User: A phenylalanine sits beside a tyrosine on a helix of ComFB, a late competence development protein from Marinobacter. What does an antibody Fv need to bind there?

Target: MVKGKRHNHWRHKVMSFRDAIDNFYERLVLDAIQATRVEGDTADFLTDVMCVALNRLPSRYYRHSIDMMFYLADEELKDMKEKSLAAVKAARDFVREHQRE

Starting Fv: VH: QVQLQESGPGLVKPSETLSLTCTVSGGSMKRLLVSWVRQPPGKGLEWIGYINRSGLAEYNPSLKSRLTISVDMSKSQFSLTLSSATAADTAVYYCARWEKADDGVQLIYWGQGTLVTVSS VL: DIVMTQSPLSLPVTPGEPASISCRSSQSLLDDKGKTRLAWYLQKPGQSPQLLIYLASNRYSGVPDRFSGSGSGTDFTLKISRVEAEDVGVYYCMQILETPLTFGQGTRLEIK

A model of the two together, with the target as the first chain:
């Protein structure tokens, strides 16, 4: 009988308030990763790319998507998308260069 | 003044794609958030999803696998497609516009609705 | 998903008498700015829904002052101080705190 399958304590501690907010840049970075995906991209590589990209972007946290969706101007969204794409491209280069050690 | 009008075929065969268009006029076009809502005959209201003028959308998870909402701002048109239609999709379909009411954003302006019947 | 439960589902009323409709949410509708994200709609026969009350207690422009909303947290009430014939229809509460946005089942108000 293996005892280590019970991680409900971890899930209970982590999930309750994290689910109440989102960073809008996560959505944009995922879109940029998909737009730049190439053959050979692994889940581990893309996970590292996402972390690096998000750490180089400002945060845009929100709780209530209606307000965000209503007030988000086209020009602001265009700027955020451009920044996210640039961050992903730079993150791909950074992660690729640092995988060789 | 803000107006919305739904259009599309009134009859859809089972397994085919239900397609609707909503044309929005009046009011500011700089802040534009539109919901689709449906109502089966004699029943209550169900939120389908919403989309802003930039094309960012959120969908009701119950429909998400079959649902696409889109926008064409050159025509001030919002579109809804629901694939693999069944009799359960028979409803009056509304488009509705969010707008400020004092300091809050509310779902205020509704189209007249259009009945879509999925005939089995 | 936030479940919205209305009662009663059918409400026959004599004209001139008060009416009261209850709406209960499965979780608090209070947002981080202290606003309660609940709205009430009236759908008159053959018409589209129209906004009556927003943020639990604010009357929308043009709504008669015989309509009032109250409540906070999870329990909400719509009151009509004196029902008129034009008030006939189905009343819905709606939460706009989080997606999927959800309505109560509706309360059909009719004249006895």
């Amino acid at each position: 009988m293996v005892k280590g399958k019970r991680h409900n304590h971890w899930r209970h501690k982590v999930m309750s308030f994290r689910d109440a907010i989102d960073n809008f840049y996560e959505r944009l970075v995922l879109d940029a990763i998909q737009a730049t995906r190439v053959e050979g991209d692994t889940a581990d590589f893309l996970t590292d790319v996402m972390c690096v990209a998000l750490n180089r972007l400002p945060s845009r946290y929100y709780r209530h998507s209606i307000d965000m969706m209503f007030y988000l101007a086209d020009e602001e969204l265009k700027d955020m998308k451009e920044k996210s794409l640039a961050a992903v491209k730079a993150a791909r280069d950074f992660v690729r260069e640092h995988q060789r050690e | 003044q803000v107006q919305l009008q739904e259009s599309g075929p009134g009859l859809v065969k089972p397994s085919e794609t239900l397609s609707l268009t909503c044309t929005v006029s009046g009011g500011s076009m700089k802040r534009l958030l539109v919901s689709w809502v449906r109502q089966p005959p004699g029943k209550g209201l169900e939120w389908i999803g919403y989309i802003n003028r930039s094309g960012l959308a959120e969908y009701n998870p119950s429909l998400k696998s079959r649902l696409t909402i889109s926008v064409d701002m050159s025509k001030s048109q919002f579109s809804l497609t629901l694939s693999s239609a069944t009799a359960a999709d028979t409803a009056v379909y509304y488009c509705a516009r969010w707008e400020k009411a004092d300091d809050g954003v509310q779902l205020i302006y509704w189209g007249q609705g259009t009945l879509v019947t999925v005939s089995s | 998903d936030i479940v919205m439960t209305q009662s009663p589902l059918s409400l026959p009323v004599t004209p001139g008498e008060p009416a009261s409709i209850s709406c209960r949410s499965s979780q608090s509708l209070l947002d981080d700015k202290g606003k309660t994200r609940l709205a009430w709609y009236l759908q008159k026969p053959g018409q589209s829904p129209q906004l009556l009350i927003y943020l639990a207690s604010n009357r929308y422009s043009g709504v008669p002052d015989r309509f009032s909303g109250s409540g906070s947290g999870t329990d909400f009430t719509l009151k009509i101080s004196r029902v008129e014939a034009e008030d006939v229809g189905v009343y819905y509460c709606m939460q706009i705190l989080e997606t999927p946005l959800t309505f109560g089942q509706g309360t059909r108000l009719e004249i006895k």

Expert: That is Phe70, which forms a hydrophobic patch with Ile66, Met69 and Tyr71. All structures and outcomes here are computed, so they are plausible but unconfirmed by measurement. Numbering is sequential along each chain; antibody residues carry VH or VL, and the rest are the target's. Each trial builds on the reference, the best design so far.

User: What happens with VH Y50K, W98N and V105I plus VL I96G?

Expert: Predicted affinity falls sharply. In the reference, VH Tyr50, Trp98 and Val105 surround Ile66, and VL Ile96 grazes it. Losing the rings may dismantle that enclosure, but the variant cannot be placed reliably.

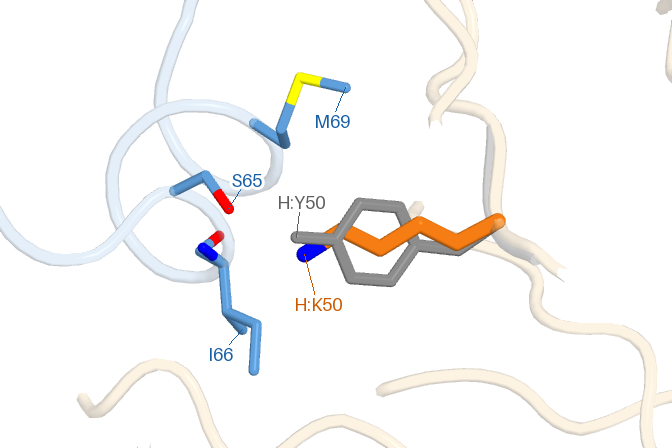
VH Y50K overlaid on the earlier pose near Ser65, Ile66 and Met69, with the old side chain gray, the new orange and target residues blue. In every panel, a dashed line is a polar contact in that particular model; the text goes by what most predictions agree on, which may be fewer bonds.

User: And VH L33E, N52L, A57G and E58I?

Expert: The modelled interaction gets much weaker. The mutations put a charge where VH Leu33 meets Met69 and Phe70, and remove the groups that hydrogen-bond to Met69's backbone and Ser65. Either could hurt, though the new binding geometry is uncertain.

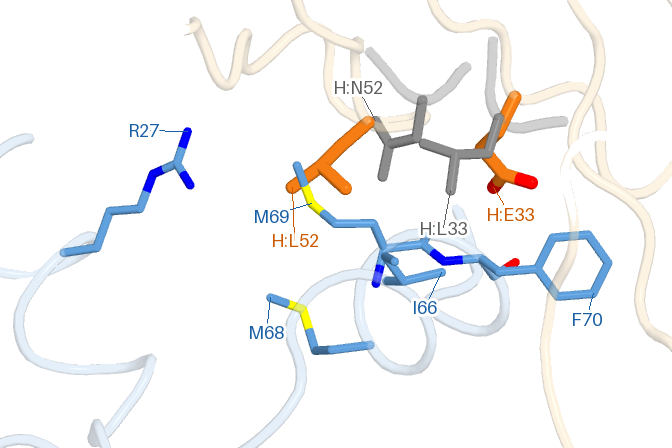
VH L33E and N52L overlaid on the earlier pose near Ile66, Met69 and Phe70.

User: What about VH R53S and A57Y?

Expert: The pair is predicted to weaken binding. VH Tyr57's backbone bonds to Arg27, but VH Ser53 cannot keep the salt bridge to Asp74, and hydrogen bonds to Ser65 disappear. Those losses probably outweigh the gain.

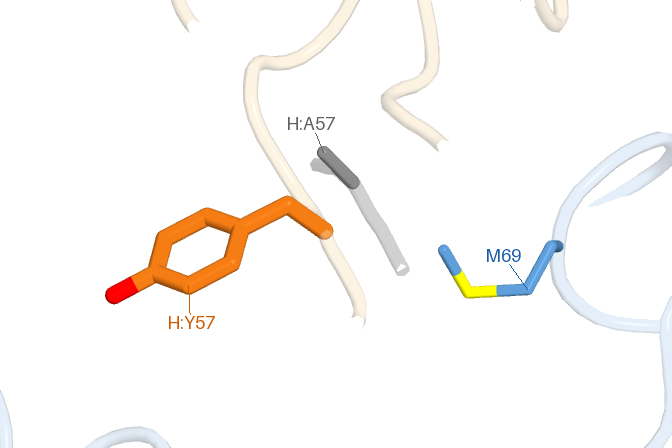
VH A57Y beside Met69.

User: How do VH L56R and VL I96V fare?

Expert: Predicted affinity falls. VH Leu56 nestles among Phe24, Met69 and Leu77, a greasy setting that probably suits arginine poorly. Without a dependable pose, and with both mutations present, that remains an inference.

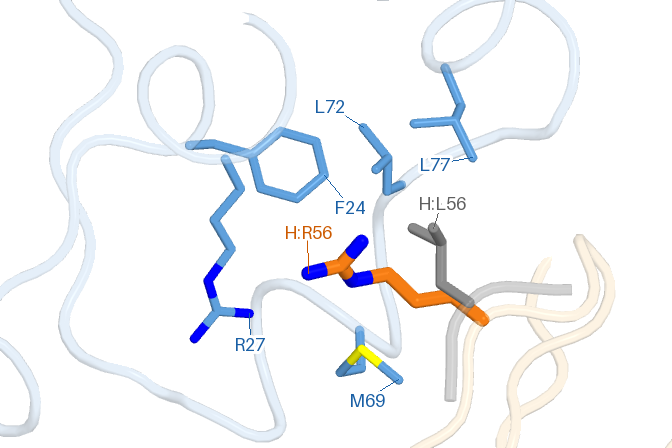
VH L56R near Phe24, Met69 and Leu77.

User: What of VH R31T, L33F and Y50F with VL D32E?

Expert: The modelled interaction stays about the same. VH Phe50 keeps the ring contacts but loses the Ser65 hydrogen bond, and VH Thr31 gives up Tyr71. Meanwhile VH Phe33 reaches Ile66, and VL Glu32 pairs with Arg63 and bonds to His64. Gains and losses may cancel.

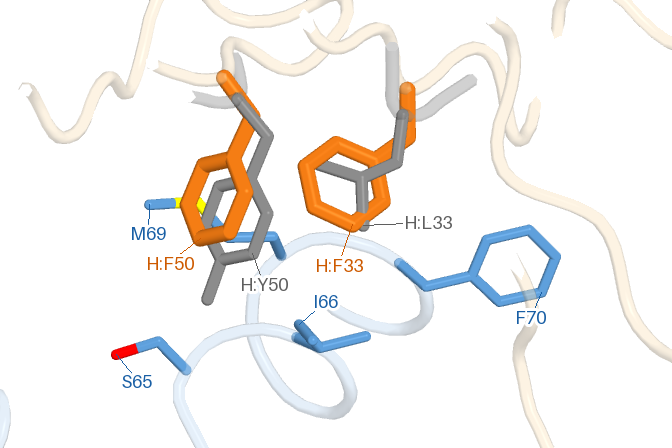
VH Y50F and L33F with Ser65, Ile66, Met69 and Phe70.

User: And VH E58D with K100A?

Expert: Predicted affinity rises, making this the reference. VH Asp58 trades a Ser65 hydrogen bond for a salt bridge to Arg27, VH Ala100 settles against Phe70, and VH Tyr50 gains a bond to Ile66's backbone. Both the charge pairing and a small nonpolar neighbor for the ring could contribute.

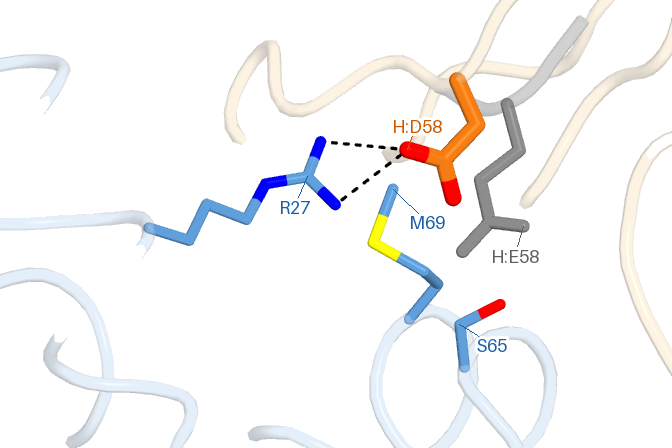
VH E58D near Arg27, Ser65 and Met69.

User: What do VL D31S and L97H do?

Expert: They leave predicted affinity essentially unchanged. VL Ser31 only brushes His64, which the aspartate rests against, while VL His97 preserves the backbone hydrogen bond to it, a bond needing no particular side chain. VH Asp58 adds a bond to Ser65.

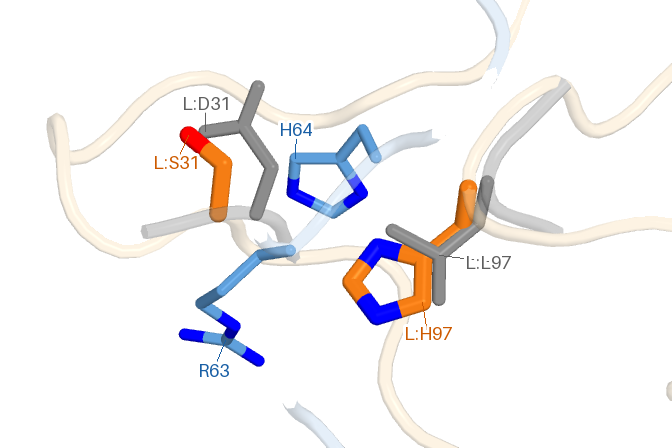
VL L97H and D31S beside Arg63 and His64.

User: How about VH D58E and G104I with VL D32S?

Expert: The modelled interaction holds roughly level, and the reference stays. VH Glu58 swaps the Arg27 bridge for a Ser65 bond, and VH Ala100 loses Phe70. VL Ser32 hydrogen-bonds to His64 as VL Leu97 stops doing so, and VH Asp103's backbone bonds to Tyr71, which VH Ile104 merely skims. It looks like an even exchange.

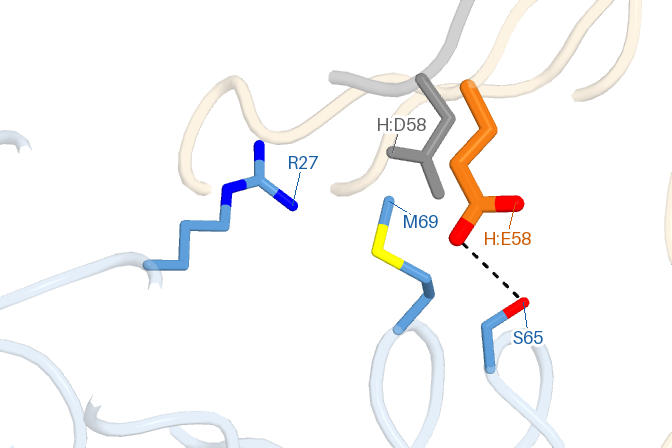
VH D58E near Arg27, Ser65 and Met69.

User: And VH N52Y with VL D31S?

Expert: This is predicted to weaken binding greatly. VH Tyr52 bonds to Ile66's backbone instead of Met69's, VH Tyr50 loses its hydrogen bonds, and VL Ser31 leaves His64. Since VL D31S appears tolerated in an earlier trial, crowding by the new ring is the likelier cause.

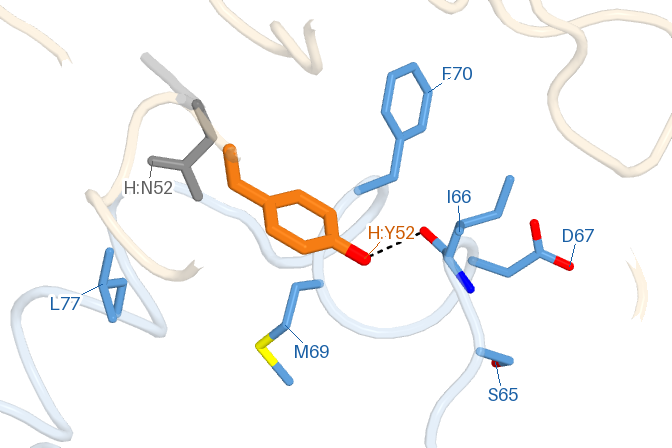
VH N52Y among Ile66, Met69 and Phe70.

User: What comes of VH R31Y, L56Y and A100V?

Expert: The modelled interaction gets weaker. VH Tyr56 reaches Leu28 and Lys81 and bonds to the target's Asp31, but leaves Met69; the other mutated positions keep their partners. Bonds from VH Tyr50 to Ile66 and VL Leu97 to His64 vanish, suggesting that added bulk shifts the fit.

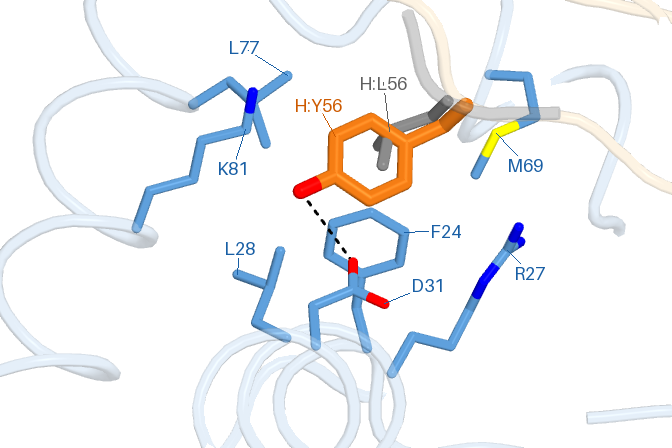
VH L56Y with the target's Phe24, Leu28, Asp31, Met69 and Lys81.

User: What about VH M29K and I108V with VL D32S and T99V?

Expert: The set is predicted to strengthen binding and becomes the reference. VL Ser32 stays against Arg63 and adds a backbone bond to His64, while VH Asp58 gains a Ser65 bond. The other mutated positions have little or no target contact, so contacts cannot explain any part they play.

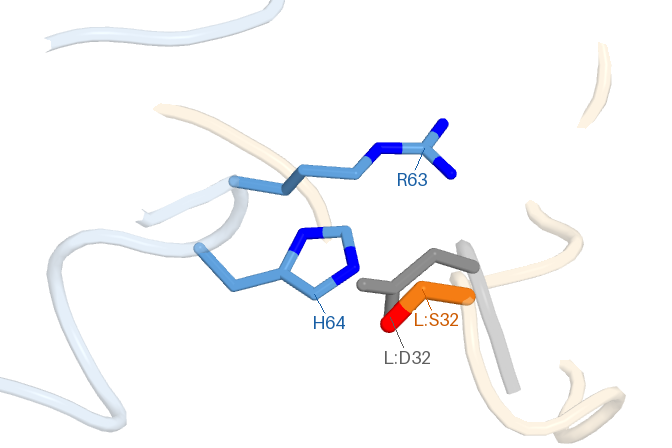
VL D32S beside Arg63 and His64.

User: And VH R53K, W98H and D103S?

Expert: The modelled interaction gets stronger, so these carry forward into the reference. VH Lys53 retains the Asp74 bridge, VH His98 keeps Phe70 but releases Ile66, and VH Ser103 stays peripheral. VH Leu56 gains Lys81, yet VH Ser54 loses its Asp74 bond and VL Arg37 leaves His64. The contacts do not clearly explain the improvement.

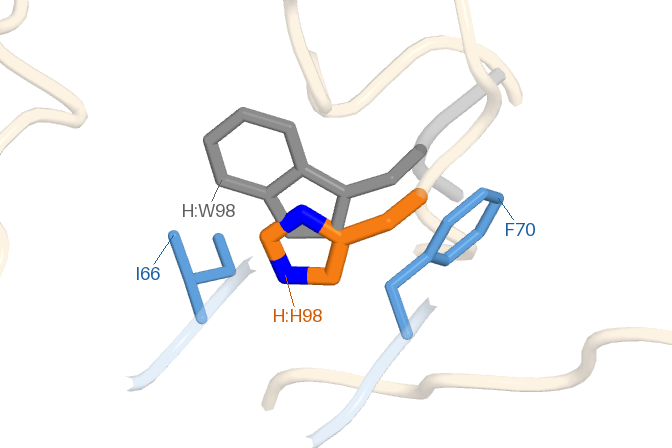
VH W98H near Ile66 and Phe70.

User: How do VH L33Q and VL D31N compare?

Expert: Predicted affinity falls. VH Gln33 hydrogen-bonds to the backbones of Ile66 and Phe70, and VL Asn31 keeps His64, but VH Leu56 slips from Leu28 and Lys81. Burying a polar amide may cost more than its bonds repay.

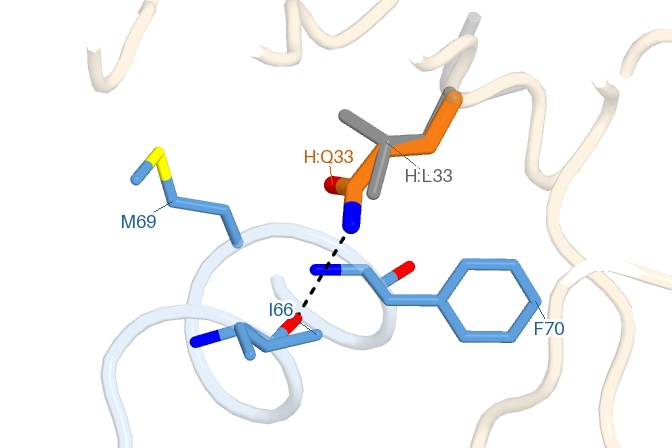
VH L33Q with Ile66, Met69 and Phe70.

User: What follows from VH K30Y and R31V with VL R37L?

Expert: A much weaker modelled interaction. VL Leu37 cannot form arginine's salt bridge to Asp67, VH Val31 loses Tyr71, and VH Tyr30 finds no lasting partner. Leaving Asp67 unpaired is a plausible cause, though no trial isolates it.

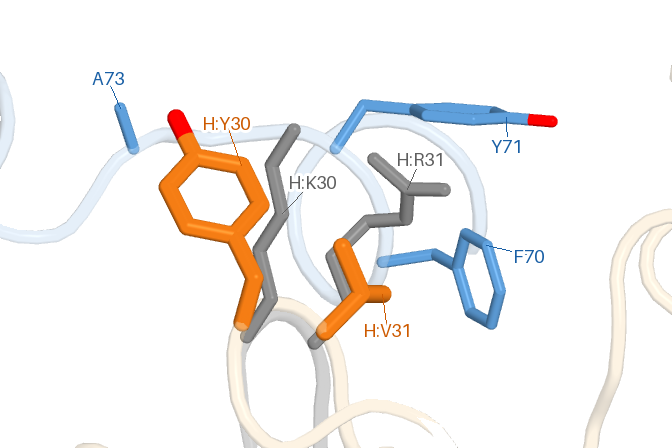
VH R31V and K30Y near Phe70, Tyr71 and Ala73.

User: And VH D58E, H98L and A100P with VL V99L?

Expert: Predicted affinity falls steeply. VH Glu58 keeps Arg27 but loses Ser65, VH Leu98 moves from Phe70 to Ile66, and VH Pro100 loses Tyr71. VL Leu99 now presses against Ser65, while bonds from VH Tyr50 to Ser65 and VH Asn52 to Met69 disappear, suggesting a disturbed polar network.

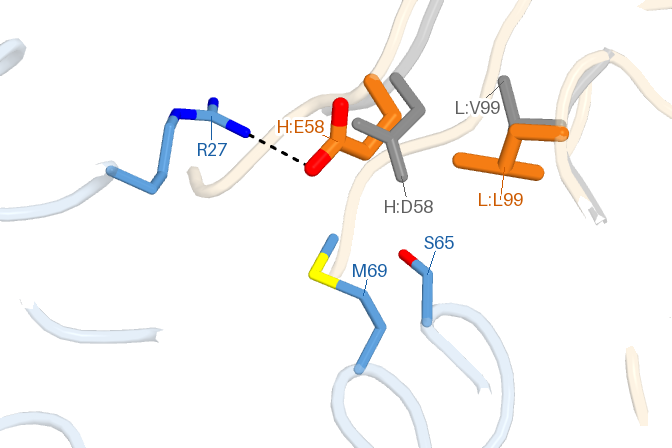
VH D58E and VL V99L near Arg27, Ser65 and Met69.

User: What about VH K53R, D58E, A100L and V105A?

Expert: Together they are predicted to weaken binding. The salt bridges survive, but VH Leu100 scarcely reaches Phe70 and Tyr71, VH Ala105 loses Tyr71, and VH Tyr50 loses its Ser65 bond. A looser fit around the target's rings may be responsible.

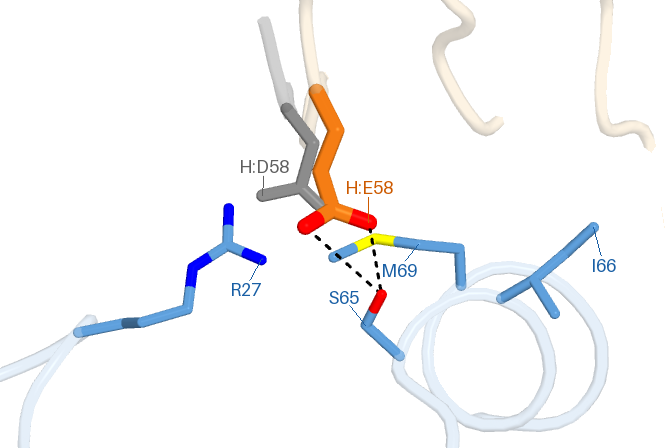
VH D58E with Arg27, Ser65, Ile66 and Met69.

User: And VH Y50R with S54N?

Expert: The modelled interaction gets far weaker. VH Arg50 still bonds to Ser65 but not to Ile66's backbone, and VH Leu33 and Leu56 lose hydrophobic contacts, although VH Asn54 gains an Asp74 bond. As with the earlier lysine, a charge beside Ile66 and Met69 probably fits poorly.

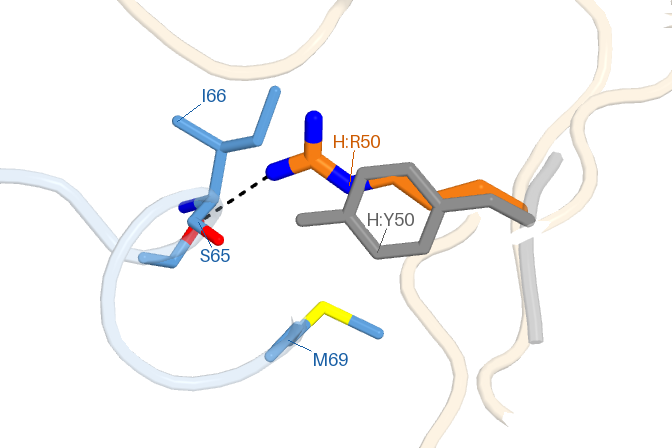
VH Y50R beside Ser65, Ile66 and Met69.

User: Which design is best overall?

Expert: The one carrying VH M29K, R53K, E58D, W98H, K100A, D103S and I108V with VL D32S and T99V. Its predicted binding is far stronger than the starting Fv's, with moderate confidence in the interface.

Sequence: VH: QVQLQESGPGLVKPSETLSLTCTVSGGSKKRLLVSWVRQPPGKGLEWIGYINKSGLADYNPSLKSRLTISVDMSKSQFSLTLSSATAADTAVYYCARHEAADSGVQLVYWGQGTLVTVSS VL: DIVMTQSPLSLPVTPGEPASISCRSSQSLLDSKGKTRLAWYLQKPGQSPQLLIYLASNRYSGVPDRFSGSGSGTDFTLKISRVEAEDVGVYYCMQILEVPLTFGQGTRLEIK

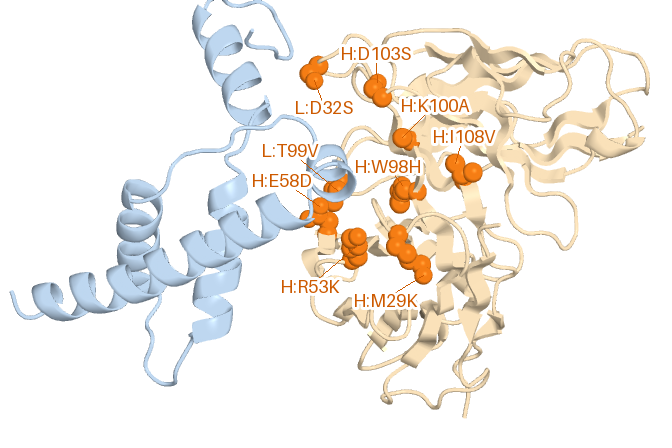
The final complex, with the target pale blue, the Fv pale orange and side chains that differ from the start as orange spheres.

User: So what does this target want?

Expert: The predictions favor an uncharged core around Ile66, Met69, Phe70 and Tyr71: an aromatic ring at VH 50, hydrophobic side chains at VH 33 and 105, and a small one at VH 100, alongside VH His98. Compact VH Asn52 bonds to the target's backbone, and VH Leu56 covers the patch around Phe24 and Leu77.

At the rim they favor complementary charges: a base at VH 53 for Asp74, aspartate at VH 58 for Arg27, and arginine at VL 37 for Asp67, with VL Ser32 meeting Arg63 and His64.

They disfavor charges at VH 33, 50 and 56, bulk at VH 52 and 100, and new hydrogen bonds that come at the expense of the core's fit. Because every trial combines mutations, each single-position preference remains an inference.